# Dressing a helical face of FliS with a nanobody, one change at a time

The surface in question is a helical face of FliS, the flagellar secretion chaperone, here from Pseudomonadota. It mixes greasy leucines with acidic residues and a pair of arginines, and a nanobody lies across it. FliS is best known for holding flagellin subunits before export. Structures and outcomes alike are a prediction model's estimates, and no experiment has checked them.

Target, FliS: MNKDAMQAYHQAGISSANYANPHQLILMLMDGALERVAKAKGAILQKALAEKGKHLSNTIMIISGLNDCLDMDAGGELSKNLSELYDYMRRRLLQANLDNDPDALDEVASLLNEIRSAWVAIPRPVQEAHGKNMYRQVAQALAD

Starting nanobody: EVQLVESGGGLVQAGGSLRLSCVASGITLENNPLAWYRQPPGNERDWVATIFKGMGFYADSVKGRFTVSRDNAKNTLYLQMNSLEPEDTATYYCWDYDNNIWGQGTLVTVSS

Backbone model:
Amino acid sequence: MNKDAMQAYHQAGISSANYANPHQLILMLMDGALERVAKAKGAILQKALAEKGKHLSNTIMIISGLNDCLDMDAGGELSKNLSELYDYMRRRLLQANLDNDPDALDEVASLLNEIRSAWVAIPRPVQEAHGKNMYRQVAQALAD
Amino acid sequence: EVQLVESGGGLVQAGGSLRLSCVASGITLENNPLAWYRQPPGNERDWVATIFKGMGFYADSVKGRFTVSRDNAKNTLYLQMNSLEPEDTATYYCWDYDNNIWGQGTLVTVSS
Repeated sequence: MNKDAMQAYHQAGISSANYANPHQLILMLMDGALERVAKAKGAILQKALAEKGKHLSNTIMIISGLNDCLDMDAGGELSKNLSELYDYMRRRLLQANLDNDPDALDEVASLLNEIRSAWVAIPRPVQEAHGKNMYRQVAQALAD
Repeated sequence: EVQLVESGGGLVQAGGSLRLSCVASGITLENNPLAWYRQPPGNERDWVATIFKGMGFYADSVKGRFTVSRDNAKNTLYLQMNSLEPEDTATYYCWDYDNNIWGQGTLVTVSS
């Protein structure tokens, strides 16, 4: 198990008892990141800078775990594009932390929600087939 | 010199459509994360849409009504705005994240 993936699970509050398959685990990571982005935006608006920093650091950790879950060998160009999108999100989160920028957080939340929606829409047979087809469907759905 | 120039703004009735253009010069827009922002009169700037490698992302308030796209051959970013509402009235800006360059803005006014 990749070290960054394990840290991302812990930052999202996921224990081994809470997941049954890779699709569900990734969905729970996405939900954990979305929750923390919302909390960070609330903290910026309340001027609670220590809470903002905590939530943004946790979000960056979770997105790093999502990036590490990509199958670069099996996914090729599509996994590379999604990895670059996750990298963009982390850079926006770092900038939002530096500038206390709620607009950057809205952008990241929208990006995460679109990836999540594409992930949720993956047909059950594809989820159960175990493989790169899940990431291909996400990347194709986001390109539409 | 490096510039982004927006065009296509104007006065439109509610329910109408407009297409905004953002033409780049001095840089190539291919593969850059590109965004549209808007600033309503007397309010703070709001994020509207982002395009990244052909994937479009939208604020909830415009989702389903606005479409972001790019034409790499013309070095141009587009925002197709449909079903416009008075709340869409704002100055619209394009933004290139990698170069941190903003356009001058184009005013969109949606009347009741």

In the starting model, the middle of the nanobody does much of the work. Binder F52 and F57 lie on the target's leucines, L85 and L111, with E84 and E114 at the edges. Binder K53 pairs with the target's E84, and binder T50 hydrogen-bonds to the target's E107. To one side, binder Y97 and W95 cover the target's R92, and Y97 also reaches Y88 and R91. Binder P33 rests on Y88 too.

Each design below changes the template, meaning the best design so far. Try to guess each outcome before reading on.

## 1. T50S

Binder T50 sits in CDR2 and hydrogen-bonds to the target's E107. Serine keeps the hydroxyl but drops a methyl group.

The change is computed to be unfavorable, so the template stays. The model finds no placement it trusts, so the new contacts can't be read. The lost methyl may matter, since the hydroxyl alone does not preserve the predicted interface.

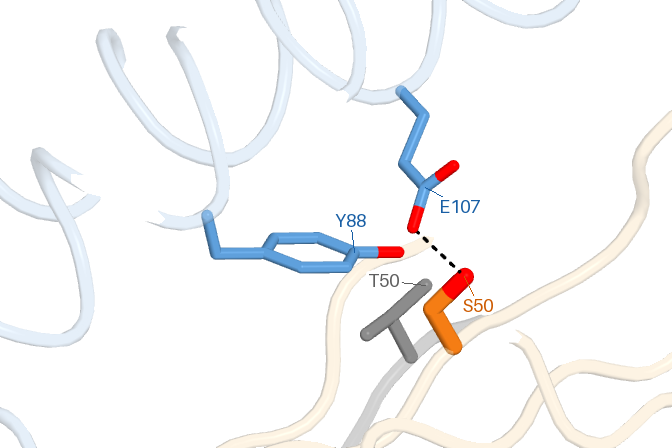
Close-up of T50S with target residues Y88 and E107; the old side chain is gray, the new one orange and the target blue. Dashes in these pictures mark polar contacts in a single prediction; only those that persist from model to model count as bonds in the text.

## 2. G54L

Binder G54 is at the tip of CDR2, only grazing the target's L142 and A143. Leucine adds a sizeable apolar side chain.

This one is computed to be favorable, and L54 joins the template. Yet the new leucine makes only a slight contact with the target's A143, so the contacts do not explain the gain.

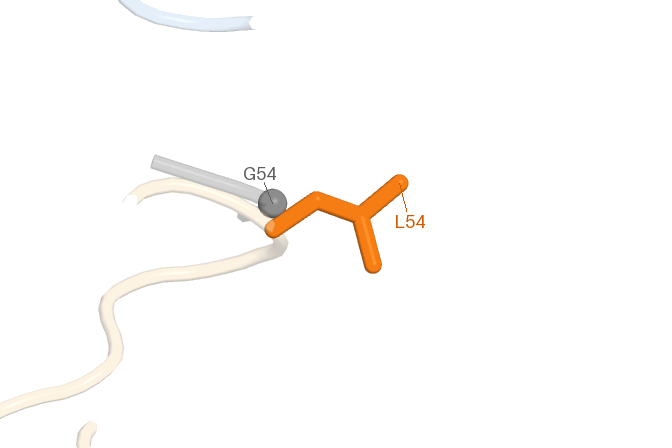
Close-up of G54L, where no target residue is close enough to be drawn.

## 3. F52Y

Binder F52, in CDR2, lies against the target's E84, L85 and Y88. Tyrosine keeps the ring and adds a hydroxyl.

Small as it looks, the change is computed to be strongly unfavorable. The template keeps F52. The prediction offers no reliable pose for Y52; the polar hydroxyl may suit this partly greasy spot poorly in the present template, but no contact shows that.

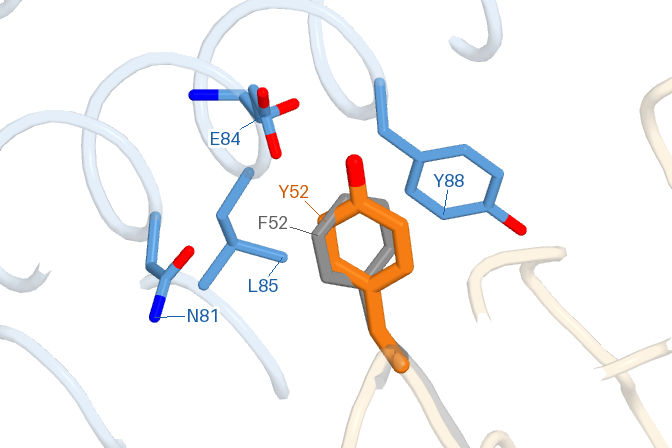
Close-up of F52Y with target residues N81, E84, L85 and Y88.

## 4. T50H

Back to binder T50, which both hydrogen-bonds to the target's E107 and sits against it. Histidine can also hydrogen-bond, but it is much bulkier.

The result is computed to be strongly unfavorable, and T50 remains. Again the model cannot settle the complex. Size is the likelier problem, since histidine retains some ability to pair with a glutamate.

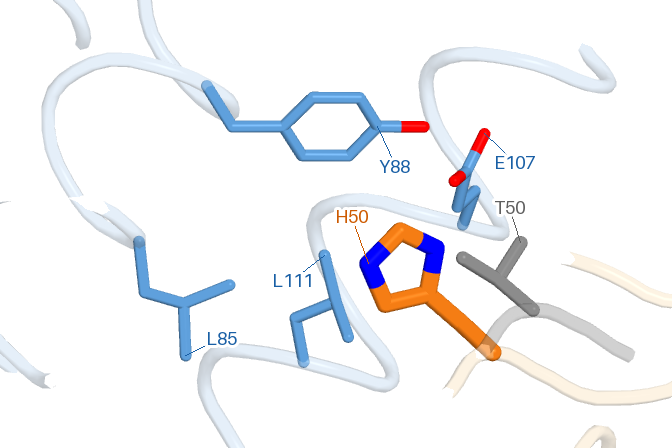
Close-up of T50H with target residues L85, Y88, E107 and L111.

## 5. K53N

Binder K53, in CDR2, forms a salt bridge with the target's E84, and also hydrogen-bonds to and lies against N81. Asparagine is polar but shorter and uncharged.

Computed to be strongly unfavorable, the change is dropped. No dependable pose comes back. The likely reason is the missing positive charge opposite E84.

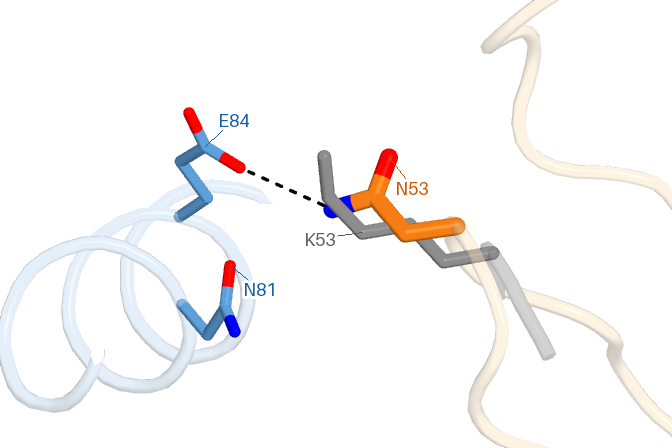
Close-up of K53N with target residues N81 and E84.

## 6. F52H

Here binder F52, with its contacts to the target's E84, L85 and Y88, becomes histidine, a smaller and more polar ring.

The prediction is strongly unfavorable, and the template is unchanged. The new side chain has no trustworthy position. Histidine's polarity probably fits poorly beside L85, even with an acidic neighbor in E84.

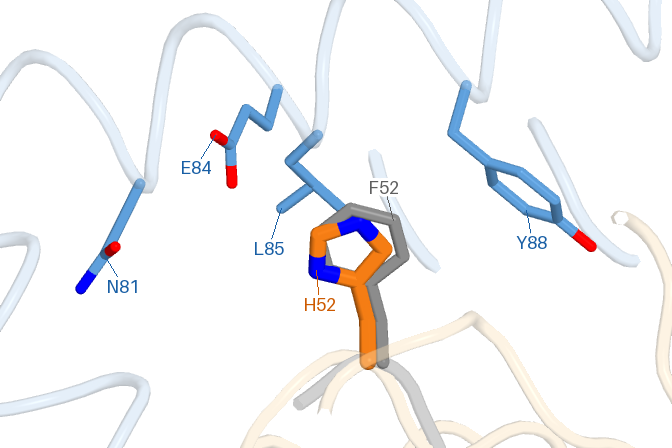
Close-up of F52H with target residues N81, E84, L85 and Y88.

## 7. K53T, L54S, M55I and F57L

Four CDR2 changes arrive together. Binder K53 pairs with the target's E84 and contacts N81; L54 grazes A143; M55 touches L85 and L142; F57 covers L85, L111 and E114.

Together they are computed to be strongly unfavorable, and none is kept. With no confident pose for the set, no single change can be blamed. Losing the lysine's charge is one plausible contributor, as K53N also fared badly.

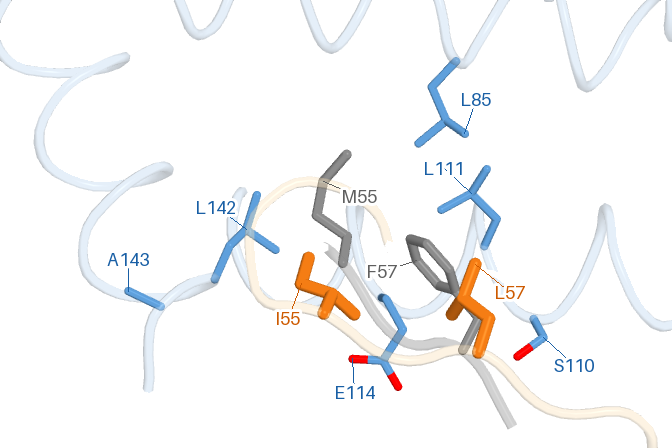
Close-up of F57L and M55I with target residues L85, S110, L111, E114, L142 and A143.

## 8. K53L

Binder K53 is changed alone again, giving up its salt bridge to the target's E84 and its hydrogen bond to N81. Leucine offers a greasy side chain instead.

The change is computed to be strongly unfavorable, and K53 stays. The model gives no clear replacement contacts. Leucine has bulk but can neither pair with E84 nor hydrogen-bond to N81, which probably accounts for the loss.

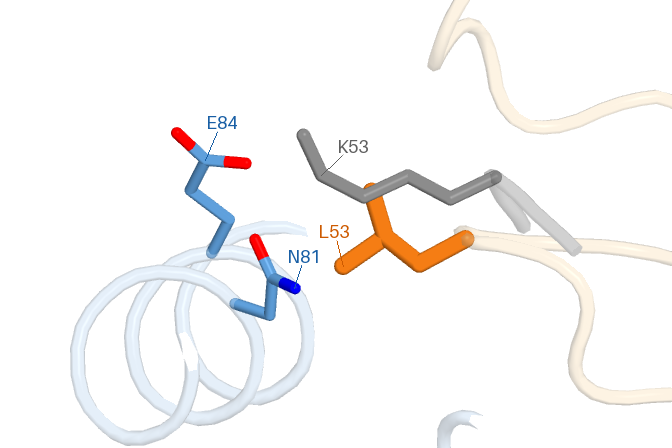
Close-up of K53L with target residues N81 and E84.

## 9. P33R

Binder P33, in CDR1, rests on the target's Y88. Arginine replaces this compact, apolar residue with a long, charged one.

Strongly unfavorable is the computed verdict, so P33 stays in the template. The arginine's location is left uncertain. A long charged chain may simply be hard to fit where a small apolar residue met an aromatic ring.

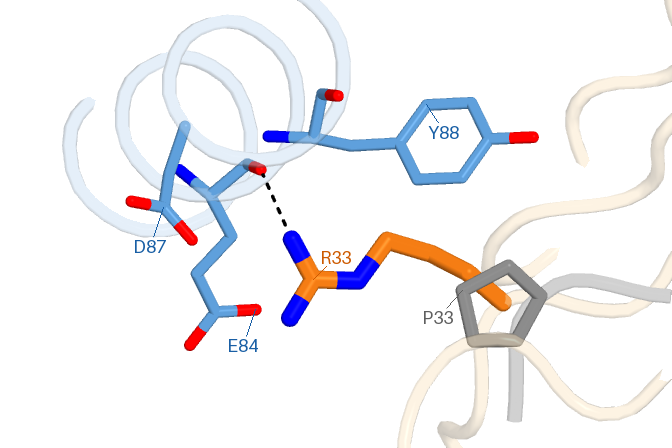
Close-up of P33R with target residues E84, D87 and Y88.

## 10. F52W

Binder F52 touches the target's E84, L85 and Y88. Tryptophan stays aromatic but is larger.

The swap is computed to be strongly unfavorable, and the template does not move. There is no reliable pose to inspect. Aromatic character is evidently not enough here, and the extra bulk is the natural suspect.

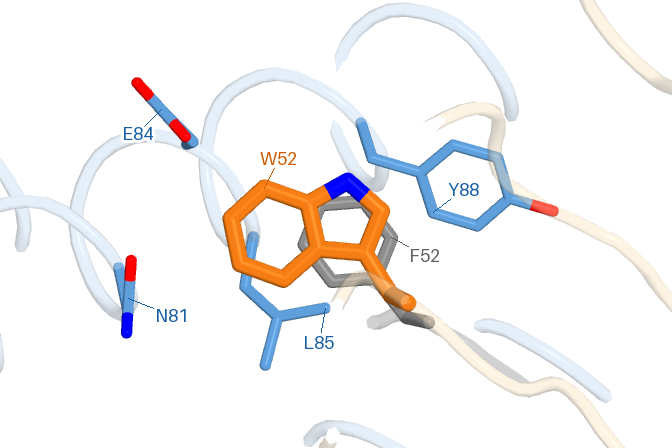
Close-up of F52W with target residues N81, E84, L85 and Y88.

## 11. T50K

Binder T50 hydrogen-bonds to and sits against the target's E107. Lysine brings a positive charge toward that acidic residue, which sounds attractive on paper.

Even so, the change is computed to be strongly unfavorable, leaving T50 in place. The model does not show a confident salt bridge, or any other settled contact. Lysine's length may outweigh its suitable charge.

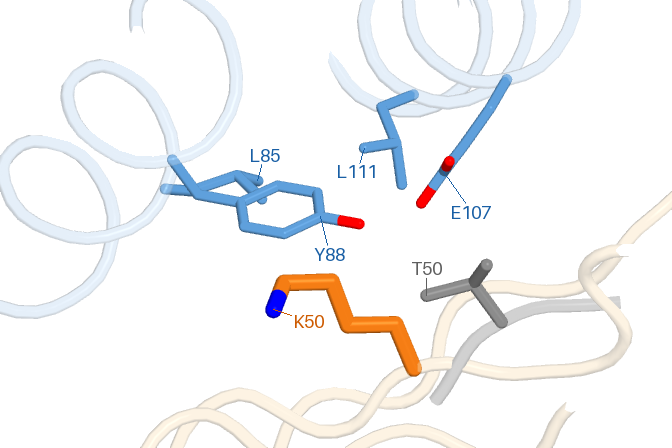
Close-up of T50K with target residues L85, Y88, E107 and L111.

## 12. F57G

Binder F57, late in CDR2, covers the target's L85, L111 and E114. Glycine removes the whole side chain.

The change is computed to be strongly favorable, and G57 enters the template. Glycine itself only grazes the target's S110 and L111. Elsewhere, though, the backbone of binder W47 gains a hydrogen bond to D103, K53 now sits against E84, and M55 reaches E114. Removing the bulky ring may let these neighbors settle closer.

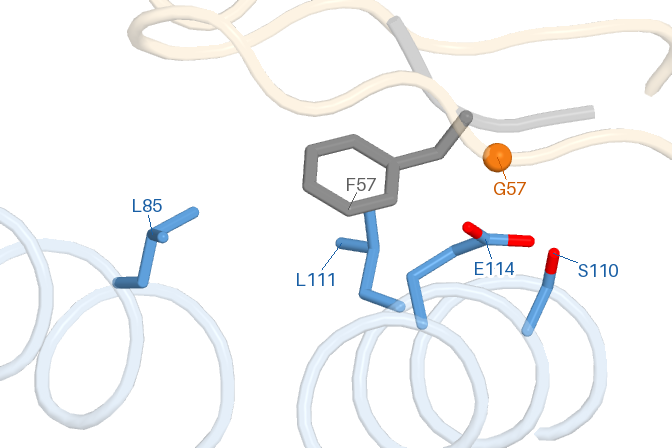
Close-up of F57G with target residues L85, S110, L111 and E114.

## 13. F52V

With G57 in the template, binder F52 still meets the target's E84, L85 and Y88. Valine is apolar but smaller, with no ring.

This is computed to be strongly unfavorable, so F52 remains. V52 keeps contact with L85 and Y88 but loses E84, while binder T50 newly touches Y88. Valine probably covers too little surface to replace the ring.

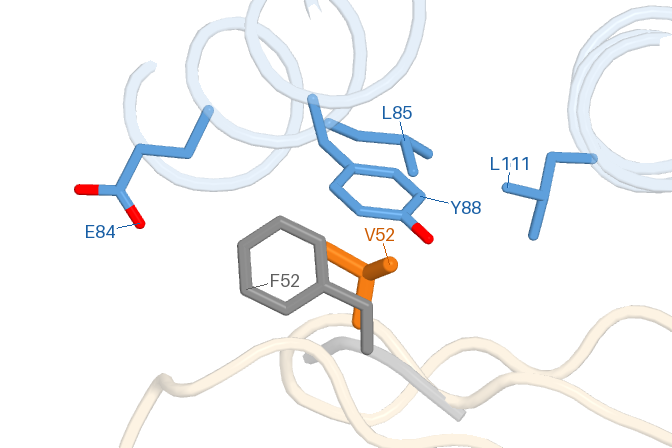
Close-up of F52V with target residues E84, L85, Y88 and L111.

## 14. N32R, F52Y, M55L and Y58H

Four changes come together. Binder N32, in CDR1, has no steady target contact. In CDR2, F52 touches the target's E84, L85 and Y88; M55 touches L85, E114 and I115; and the backbone of Y58 hydrogen-bonds to S110.

The set is computed to be favorable, and all four changes enter the template. L55 now spans L85, L111, E114, I115 and L142, a broader contact than M55 made. Y52 keeps L85 and Y88 but not E84, H58 retains its backbone hydrogen bond, and R32 still has no steady contact. The wider apolar contact at 55 may help, but the gain belongs to the set.

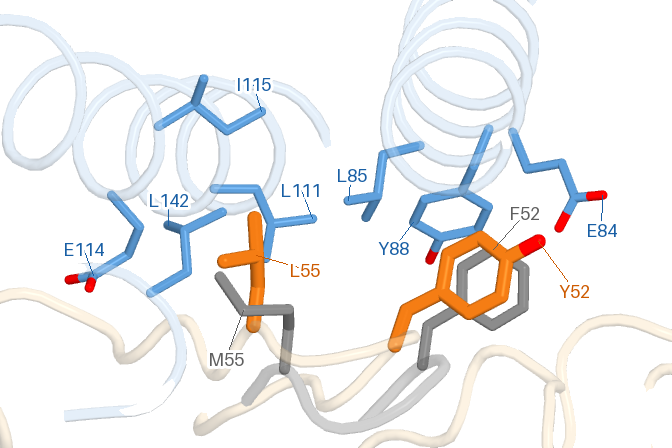
Close-up of M55L and F52Y with target residues E84, L85, Y88, L111, E114, I115 and L142.

## 15. L34N, Y52F, G57F and H58Y

Three of these four changes restore starting residues. Binder L34, in CDR1, has no steady target contact. Y52 touches the target's L85 and Y88, G57 grazes S110 and L111, and the backbone of H58 hydrogen-bonds to S110.

The combination is computed to be strongly unfavorable, and the template stands. F52 regains E84, F57 covers L111, and Y58 keeps the backbone hydrogen bond. But the whole pose shifts, and binder L55 loses L85 and I115. Crowding from F57 could contribute, though the four changes cannot be separated.

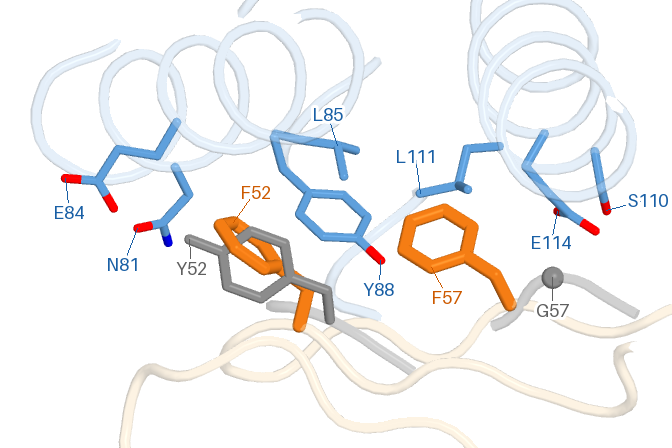
Close-up of Y52F and G57F with target residues N81, E84, L85, Y88, S110, L111 and E114.

## 16. Y97R

Binder Y97, in CDR3, covers the target's Y88, R91 and R92. Arginine trades its ring for a positive charge.

The change is computed to be strongly unfavorable, and Y97 stays. R97 does gain a salt bridge with the target's E107 and a hydrogen bond to Y88. However, it also places like charge near R92, and binder Y37 and W95 both lose their contacts with R92. Repulsion between the arginines is a likely cause.

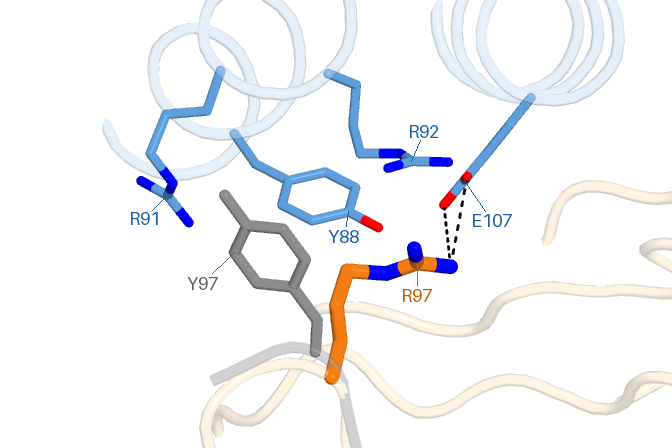
Close-up of Y97R with target residues Y88, R91, R92 and E107.

## 17. Y52V, L54R, G57L and Y97R

The same CDR3 change returns with three in CDR2. Binder Y52 touches the target's L85 and Y88, L54 grazes L142, G57 grazes S110 and L111, and Y97 covers Y88, R91 and R92.

As a group they are computed to be strongly unfavorable, and the template is untouched. No confident pose emerges. Y97R was also unfavorable alone, so it may contribute here, but the other shares are unknown.

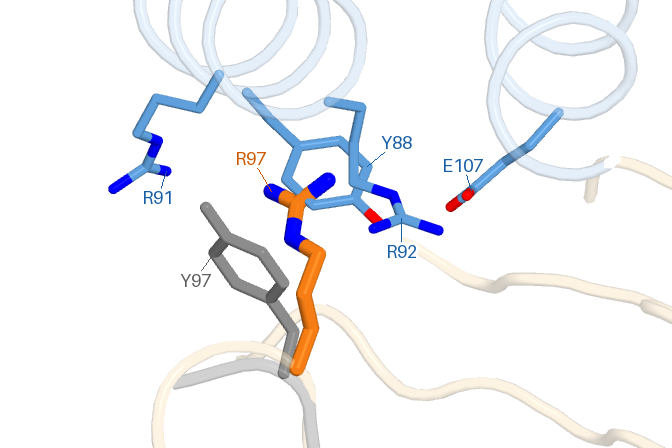
Close-up of Y97R, with the variant laid onto the earlier design's pose, and target residues Y88, R91, R92 and E107.

## 18. Y52K

Binder Y52 touches the target's L85 and Y88. Lysine could approach the acidic E84 nearby.

The change is computed to be strongly unfavorable, and Y52 is retained. K52 does contact E84, along with L85 and Y88, but neighboring K53 loses its packing against E84 and L85. Two lysines crowding the same acidic residue may be worse than one.

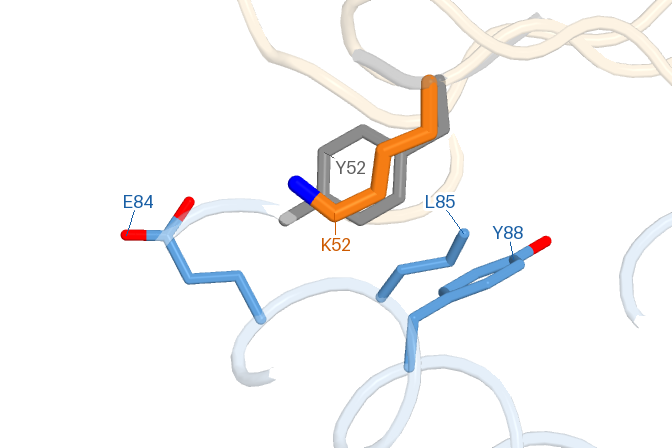
Close-up of Y52K with target residues E84, L85 and Y88.

## The best design overall

The template set by design 14 is the overall best, and its predicted interface is strongly favored over the starting one. It carries N32R, F52Y, G54L, M55L, F57G and Y58H.

Best nanobody: EVQLVESGGGLVQAGGSLRLSCVASGITLENRPLAWYRQPPGNERDWVATIYKLLGGHADSVKGRFTVSRDNAKNTLYLQMNSLEPEDTATYYCWDYDNNIWGQGTLVTVSS

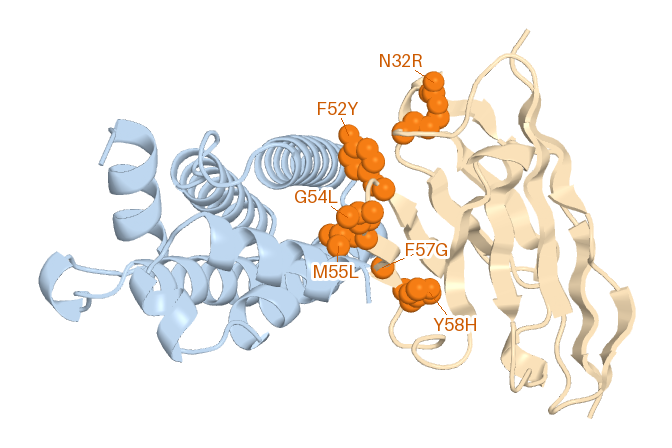
The whole final complex, with the target pale blue, the binder pale orange and the side chains that differ from the start shown as orange spheres.

## What this target wants from a binder

The predictions favor a lysine at binder position 53, facing the target's E84 and N81. Neither a shorter polar residue nor a greasy one replaces it. At position 50 they favor threonine beside E107: serine, histidine and lysine all do worse, so neither a hydroxyl nor a positive charge is enough.

Position 52 wants a mid-sized aromatic ring against L85 and Y88. Valine, histidine, tryptophan and lysine are all disfavored. Phenylalanine and tyrosine depend on context: tyrosine fails alone in an early template, yet belongs to a favorable set later.

Next to it, keep position 57 small. Glycine is the clearest single gain, and the larger residues tried there later came only in unfavorable sets. Leucine at 55 offers broad apolar contact with L85, L111, I115 and L142, but its own share of the gain is unproven. Leucine at 54 helps for reasons the contacts do not reveal.

On the other side, keep the aromatic Y97 over Y88, R91 and R92, and the compact P33 on Y88. Avoid adding positive charge beside the target's arginines, even when an acidic partner such as E107 is in reach. Binder Y37, W47 and W95 also contact the target, but they were never changed, so their importance remains an inference.